# Editing a minibinder against a DUF86 protein

The surface covered by the binder was mostly helical, with a nonpolar stretch of leucines, isoleucine and phenylalanines bordered by polar and charged side chains. It belongs to a DUF86 domain-containing protein from Pseudomonadota, and the 66-residue minibinder lay across it with two helices.

Target sequence: MSKLNETKRAYDKIKRLLDDEIRKRTGDSRELARFQETLDIAFYLLGWSQFEYLVRNESKEIVEVGRNTNTIDQYAWKYLADGIKEYPVRKRLDLIFHTKPLIRKELDKDYTVRNEAAHNYKHLPADAKDVSAWLQKLEALVDDFES

Starting binder: DDDDDDDDDDSFERRDRLYDALLFVLDILKDLKKFYKEHFGDDDIIKIIKRIKRFIKKMIKYVKKR

Predicted complex (target, then binder):
């Protein structure tokens, strides 16, 4: 179970009410805008961390299935299995999404945004500001993991 | 365009609704923390959840003052 849906529900519940207050100009709009920026960054970081946990688990499962196969590829899989514990997230994404290069490329951009937000970003870039849709995209990807 | 009707009761309900939503989200974060602590111990995700929890409490303080 991904828990990304719970994260999306929490984000959506607050975000919609903040948007409403800013649109109606009924509060301190500068403070409310700062709250929105912090909310976006916080839930982006949480969502990525939840996704990365599932990526770690899925990559381990793929390698375990591969190493137990009775094909000539079994020795390549055994090599991957010996190293999988030390693989960074980008290598795990390569393993999971090697047949889906557009998705892999999009996730690389998402990880770059996450790294910048975690270190020195004051706000998300404009093309990453739809955090709700992004969380839904991640959930859809991990739903394919649970076959 | 009849903008005067939009101002009266929506402000109280919006403020009440935001406060209630913030309390609801604190409960979601508590459950998420418990789930990840049981599976990971003190992982980076626990630290992120704790920081979000502090941020939500800051928003609650703002809502109570307005």
């Amino acid at each position: 179970m991904s828990k990304l849906n719970e994260t999306k529900r929490a984000y959506d519940k607050i975000k919609r009410l903040l948007d409403d207050e800013i649109r109606k100009r009924t509060g301190d709009s500068r403070e409310l805008a700062r709250f929105q920026e912090t909310l976006d960054i916080a839930f982006y970081l949480l969502g990525w961390s939840q996704f990365e946990y599932l990526v770690r688990n899925e990559s381990k499962e793929i390698v375990e299935v591969g190493r137990n196969t009775n094909t000539i590829d079994q020795y390549a899989w055994k090599y991957l299995a010996d190293g999988i514990k030390e693989y960074p997230v980008r290598k795990r994404l390569d393993l999971i999404f090697h047949t889906k290069p557009l998705i892999r490329k999009e996730l690389d951009k998402d990880y770059t945004v996450r790294n910048e937000a975690a270190h020195n970003y004051k706000h998300l870039p404009a093309d990453a500001k739809d955090v709700s849709a992004w969380l839904q995209k991640l959930e859809a990807l991990v739903d394919d993991f649970e076959s | 365009d009849d903008d005067d009707d939009d101002d009266d009761d929506d402000s109280f309900e919006r403020r009440d609704r935001l406060y209630d939503a913030l309390l609801f989200v604190l409960d979601i974060l508590k459950d998420l923390k418990k789930f990840y602590k049981e599976h990971f111990g003190d992982d980076d995700i626990i630290k992120i959840i704790k920081r979000i929890k502090r941020f939500i409490k800051k928003m609650i303080k703002y809502v109570k003052k307005r």

All structures and outcomes here were computed, with each design judged at its predicted interface, and none was measured. Edited positions always belong to the binder.

## L to N at position 18, F to G at 40, R to K at 66

With these edits, the starting design was predicted to remain the better binder by far. N18 kept its contact with target L17 and gained a hydrogen bond to target E21. However, K66 lost the arginine's salt bridge to E21, and G40 hardly reached target Y53, where phenylalanine had packed. The new bond apparently did not repay the losses.

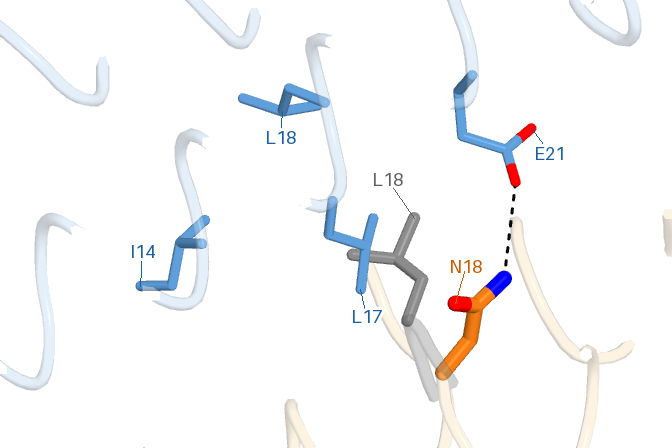
L to N at position 18 near target L17 and E21, with the old side chain gray, the new one orange and target residues blue. In every panel, a dashed line is a polar contact in that particular model; the text counts only contacts that most of the models share.

## I to N at position 52

Grafting this edit onto the starting design improved its predicted grip. Isoleucine had packed against target A42, F43 and L46. Asparagine touched only A42 but hydrogen-bonded to its backbone, suggesting that a well-placed polar group was worth more here than the lost packing. This became the best design so far.

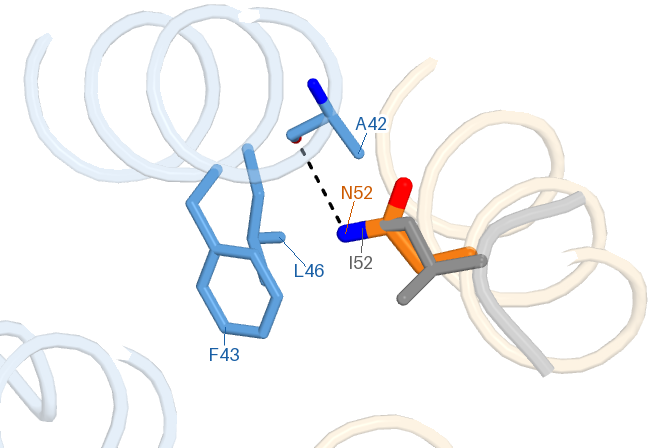
I to N at position 52, with target A42, F43 and L46.

## N to R at position 52

This variant was predicted to bind much more loosely than the best design so far. It had no reliable pose, so its contacts were unknown. Arginine is long and charged, and probably could not fit where asparagine had bonded to the backbone of target A42. N52 stayed.

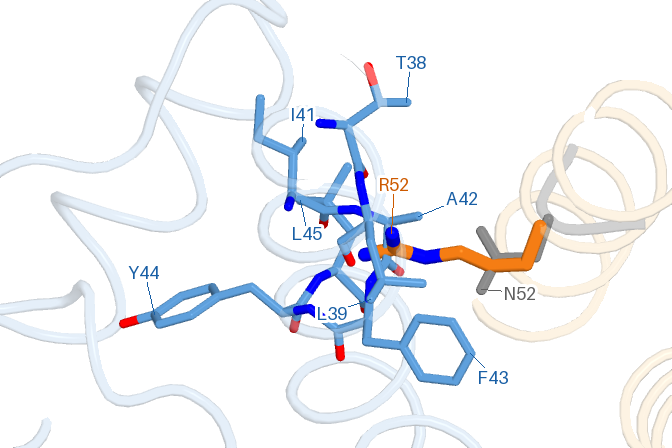
N to R at position 52, overlaid on the earlier pose near target A42 and F43.

## F to M at position 40, R to L at 51, F to H at 55

Predicted binding by this variant trailed that of the best design so far. M40 still packed on target Y53, but L51 only grazed target Y121, which arginine had rested against. H55 hydrogen-bonded to Y121 and kept target T38, while losing target F35 and L39. Reduced nonpolar contact may explain the decline, and the edits were dropped.

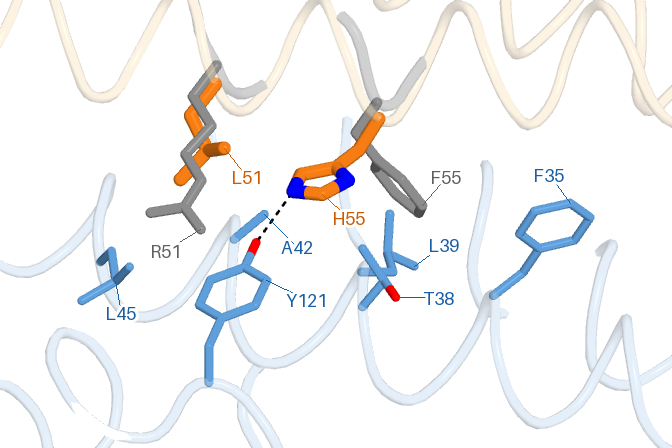
F to H at position 55 and R to L at 51, with target F35, T38, L39 and Y121.

## L to W at position 29, F to S at 40, M to A at 59

When these edits were introduced, predicted binding declined sharply. No dependable pose emerged. Alanine is probably too short to replace M59 against target L18 and F35, while serine removed the ring beside target Y53 and tryptophan added bulk near target L46. Their effects could not be separated, and none was kept.

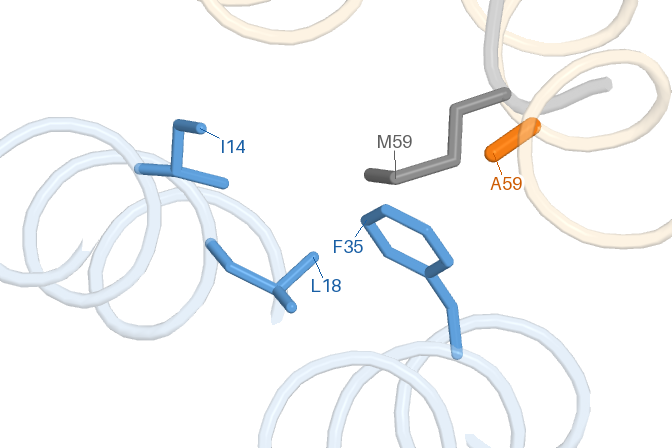
M to A at position 59, with target I14, L18 and F35.

## L to H at position 22, F to W at 24, I to L at 45

This variant was predicted to engage the target far less strongly than the best design so far. Its placement was uncertain. The original residues had packed on target I14 (position 22), K13 (24), and S49 and Q50 (45). A polar histidine beside I14 was one plausible problem, and all three edits were discarded.

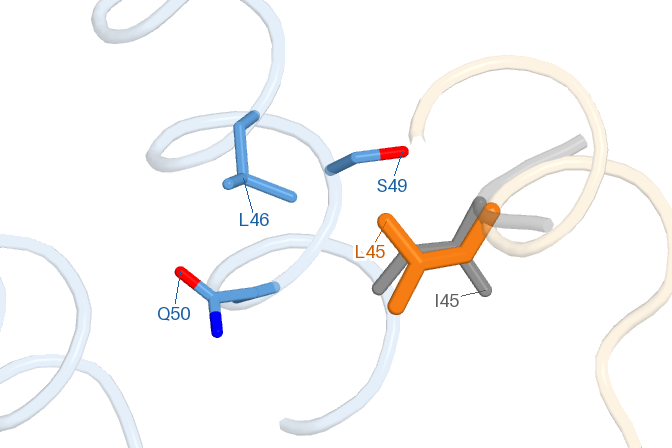
I to L at position 45, overlaid on the earlier pose near target L46, S49 and Q50.

## F to G at position 40, I to Q at 48, F to L at 55

With these edits, the best design so far was outperformed in the prediction. Q48 preserved the packing on target L45 and L46, L55 kept target T38 and L39 but lost F35, and G40 largely let go of target Y53. Elsewhere, the backbone of binder H39 gained a hydrogen bond to Y53, and binder Y36 reached target K3.

Glycine may have let the loop settle, but it had also appeared in the first variant, and no edit could be credited alone. All three were carried forward with N52.

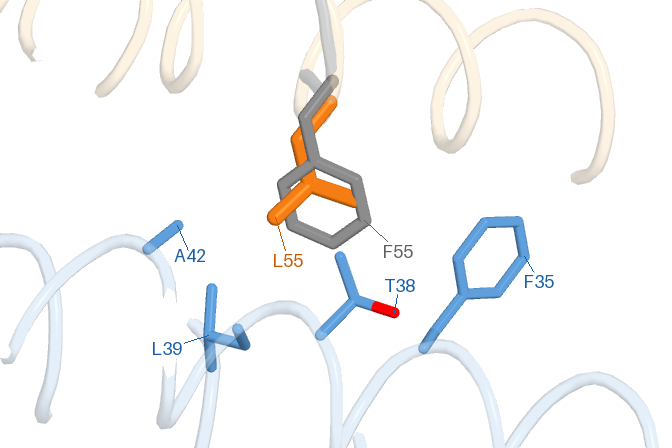
F to L at position 55, with target F35, T38, L39 and A42.

## I to M at position 45, R to Q at 51, N to D at 52

Grafting these edits onto the new best design greatly loosened its predicted grip. The pose was unresolved. N52 had bonded to the backbone of target A42 and by now also touched target F43 and L46. Aspartate lacks its hydrogen-bond donor and would put charge beside nonpolar groups. Disturbed packing on target S49, Q50 and Y121 may also have mattered. Nothing was retained.

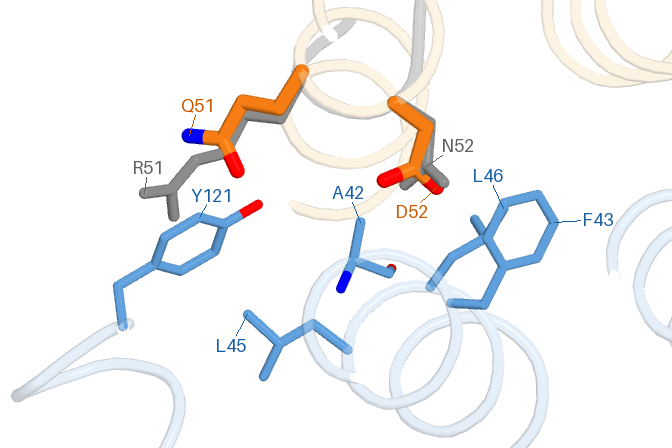
N to D at position 52 and R to Q at 51, overlaid on the earlier pose near target A42 and Y121.

## D to V at position 44

This variant was predicted to be about on par with the best design so far. Valine gave up a salt bridge to target R114 and only brushed it and target S49. The bridge seemingly contributed little, as is common when water competes for the charges. D44 stayed.

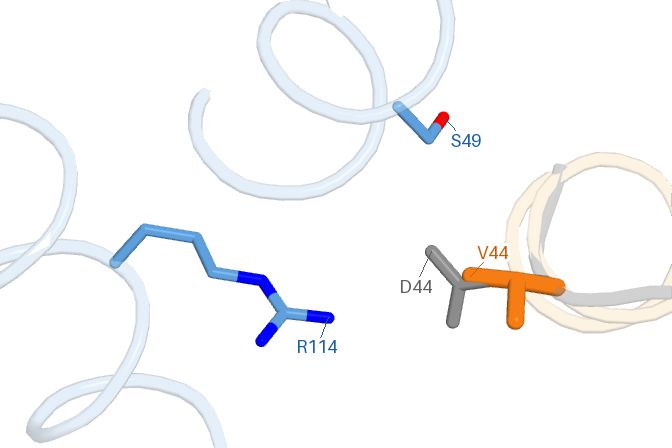
D to V at position 44, with target S49 and R114.

## A to K at position 21, F to N at 24, L to I at 55

Predicted binding by this variant fell far behind that of the best design so far. K21 shifted from target K13 to L17, N24 nearly lost K13, and I55 lost target L39. Binder L22 also left target I14, and binder R14 sat near the like-charged target K24. The damage appeared widespread, and the edits were dropped.

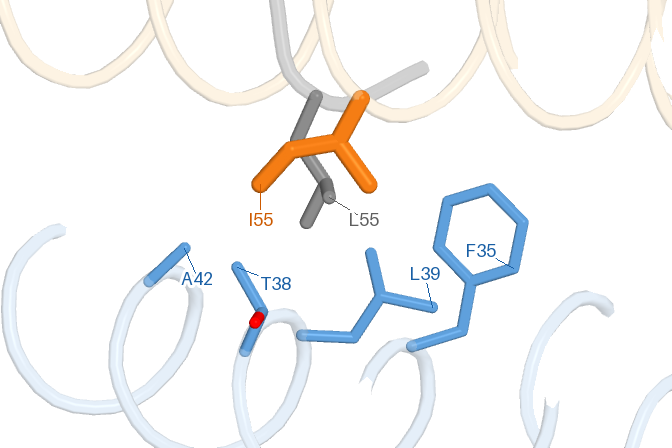
L to I at position 55, with target T38 and L39.

## F to W at position 24, D to W at 42, M to D at 59

When these edits went in, predicted binding declined steeply. W24 extended from target K13 to R9 and A10, and W42 traded a salt bridge with target R56 for packing on it and Y53. D59 kept target F35 but lost I14 and L18, while binder L55 lost its contacts. Charge in that nonpolar patch was a likely cause, though not an isolated one. None was kept.

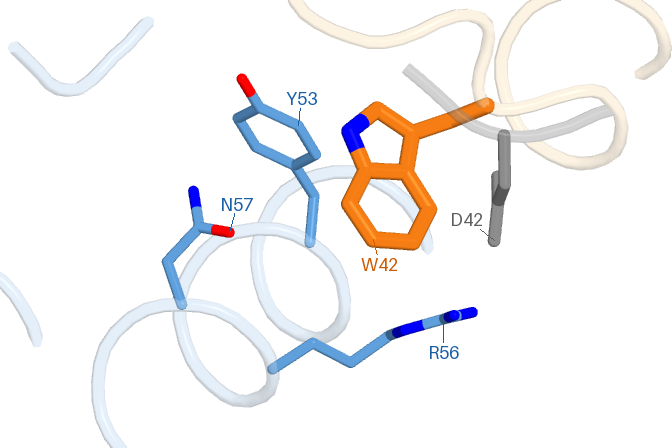
D to W at position 42, with target Y53 and R56.

## Y to F at position 36, H to Y at 39, I to L at 45

This variant was predicted to engage the target much less strongly than the best design so far. It yielded no trustworthy pose. Phenylalanine lacks the hydroxyl with which Y36 presumably bonded to target Q50. The other edits could have upset the backbone bond to target Y53 or the packing on S49 and Q50. All were set aside.

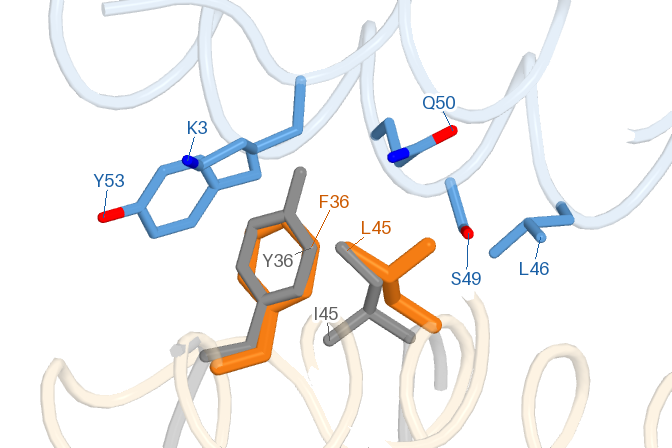
Y to F at position 36 and I to L at 45, overlaid on the earlier pose near target Q50 and Y53.

## L to A at position 32, I to M at 49, R to K at 66

Against this variant, the best design so far remained much the stronger predicted binder and was kept. The variant could not be placed with confidence. L32 had packed on target K3, I49 had just reached target L46, and R66 had paired with target E21. Shortening two contacting side chains may have weakened both ends of the interface.

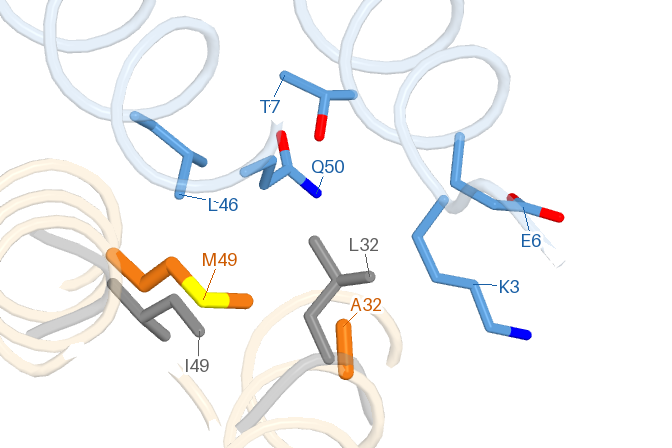
L to A at position 32 and I to M at 49, overlaid on the earlier pose near target K3 and L46.

## L to K at position 22

Grafting in this edit greatly loosened the predicted grip. Leucine had packed on target I14. The binder now took a different pose, with lysine forming a salt bridge to target E31 and touching target F35. The original site probably could not accommodate a charge, so L22 stayed.

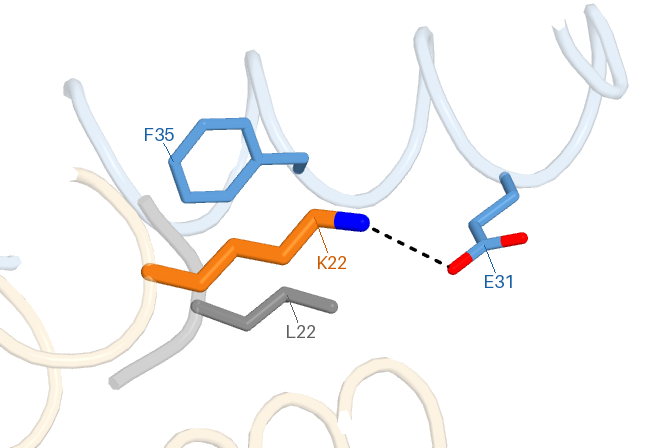
L to K at position 22 near target E31 and F35, with the old binder overlaid on the new pose.

## L to W at position 55

This variant was predicted to bind far more loosely than the best design so far. Despite its size, tryptophan touched only target T38 and lost L39. Histidine and isoleucine had also missed L39, whereas phenylalanine and leucine reached it, so shape seemed more important than bulk. L55 stayed.

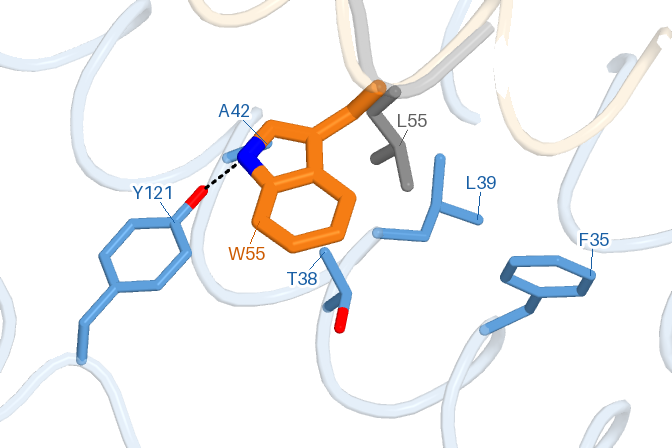
L to W at position 55, with target T38 and L39.

## A to V at position 21, Y to R at 36, N to Q at 52

Predicted binding by this variant lagged far behind that of the best design so far. No convincing pose was found. Valine added bulk beside target K13, arginine replaced a ring with positive charge near target K3, and glutamine lengthened the side chain that had bonded to target A42. Any could have been responsible, and none was adopted.

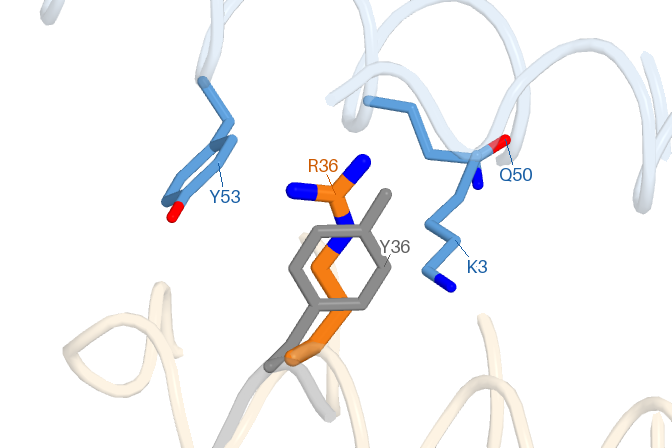
Y to R at position 36, overlaid on the earlier pose near target K3, Q50 and Y53.

## What the predictions favor on this target

The best design overall combined F to G at position 40, I to Q at 48, I to N at 52 and F to L at 55. It had a confidently modelled interface and was predicted to bind better than the start.

Final binder: DDDDDDDDDDSFERRDRLYDALLFVLDILKDLKKFYKEHGGDDDIIKQIKRNKRLIKKMIKYVKKR

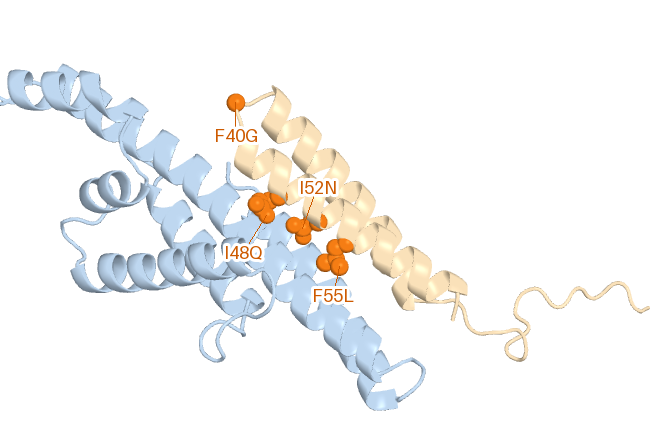
The final complex, with the target pale blue, the binder pale orange and the changed side chains as orange spheres.

The clearest preferences came from single edits. The predictions favored a compact, neutral hydrogen-bond donor at binder position 52, facing the backbone of target A42. They also favored leucine over lysine at 22, against target I14, and over tryptophan at 55, against target T38 and L39. The salt bridge from binder D44 appeared dispensable.

Combined edits more tentatively supported nonpolar M59 against target I14, L18 and F35, the ring and hydroxyl of binder Y36 at target Q50, and binder R66 paired with target E21. Binder G40 and Q48 were favored only together with L55. The predictions argued against charge in the nonpolar patch, extra bulk at 52 or 55, and giving up the packing on target L39.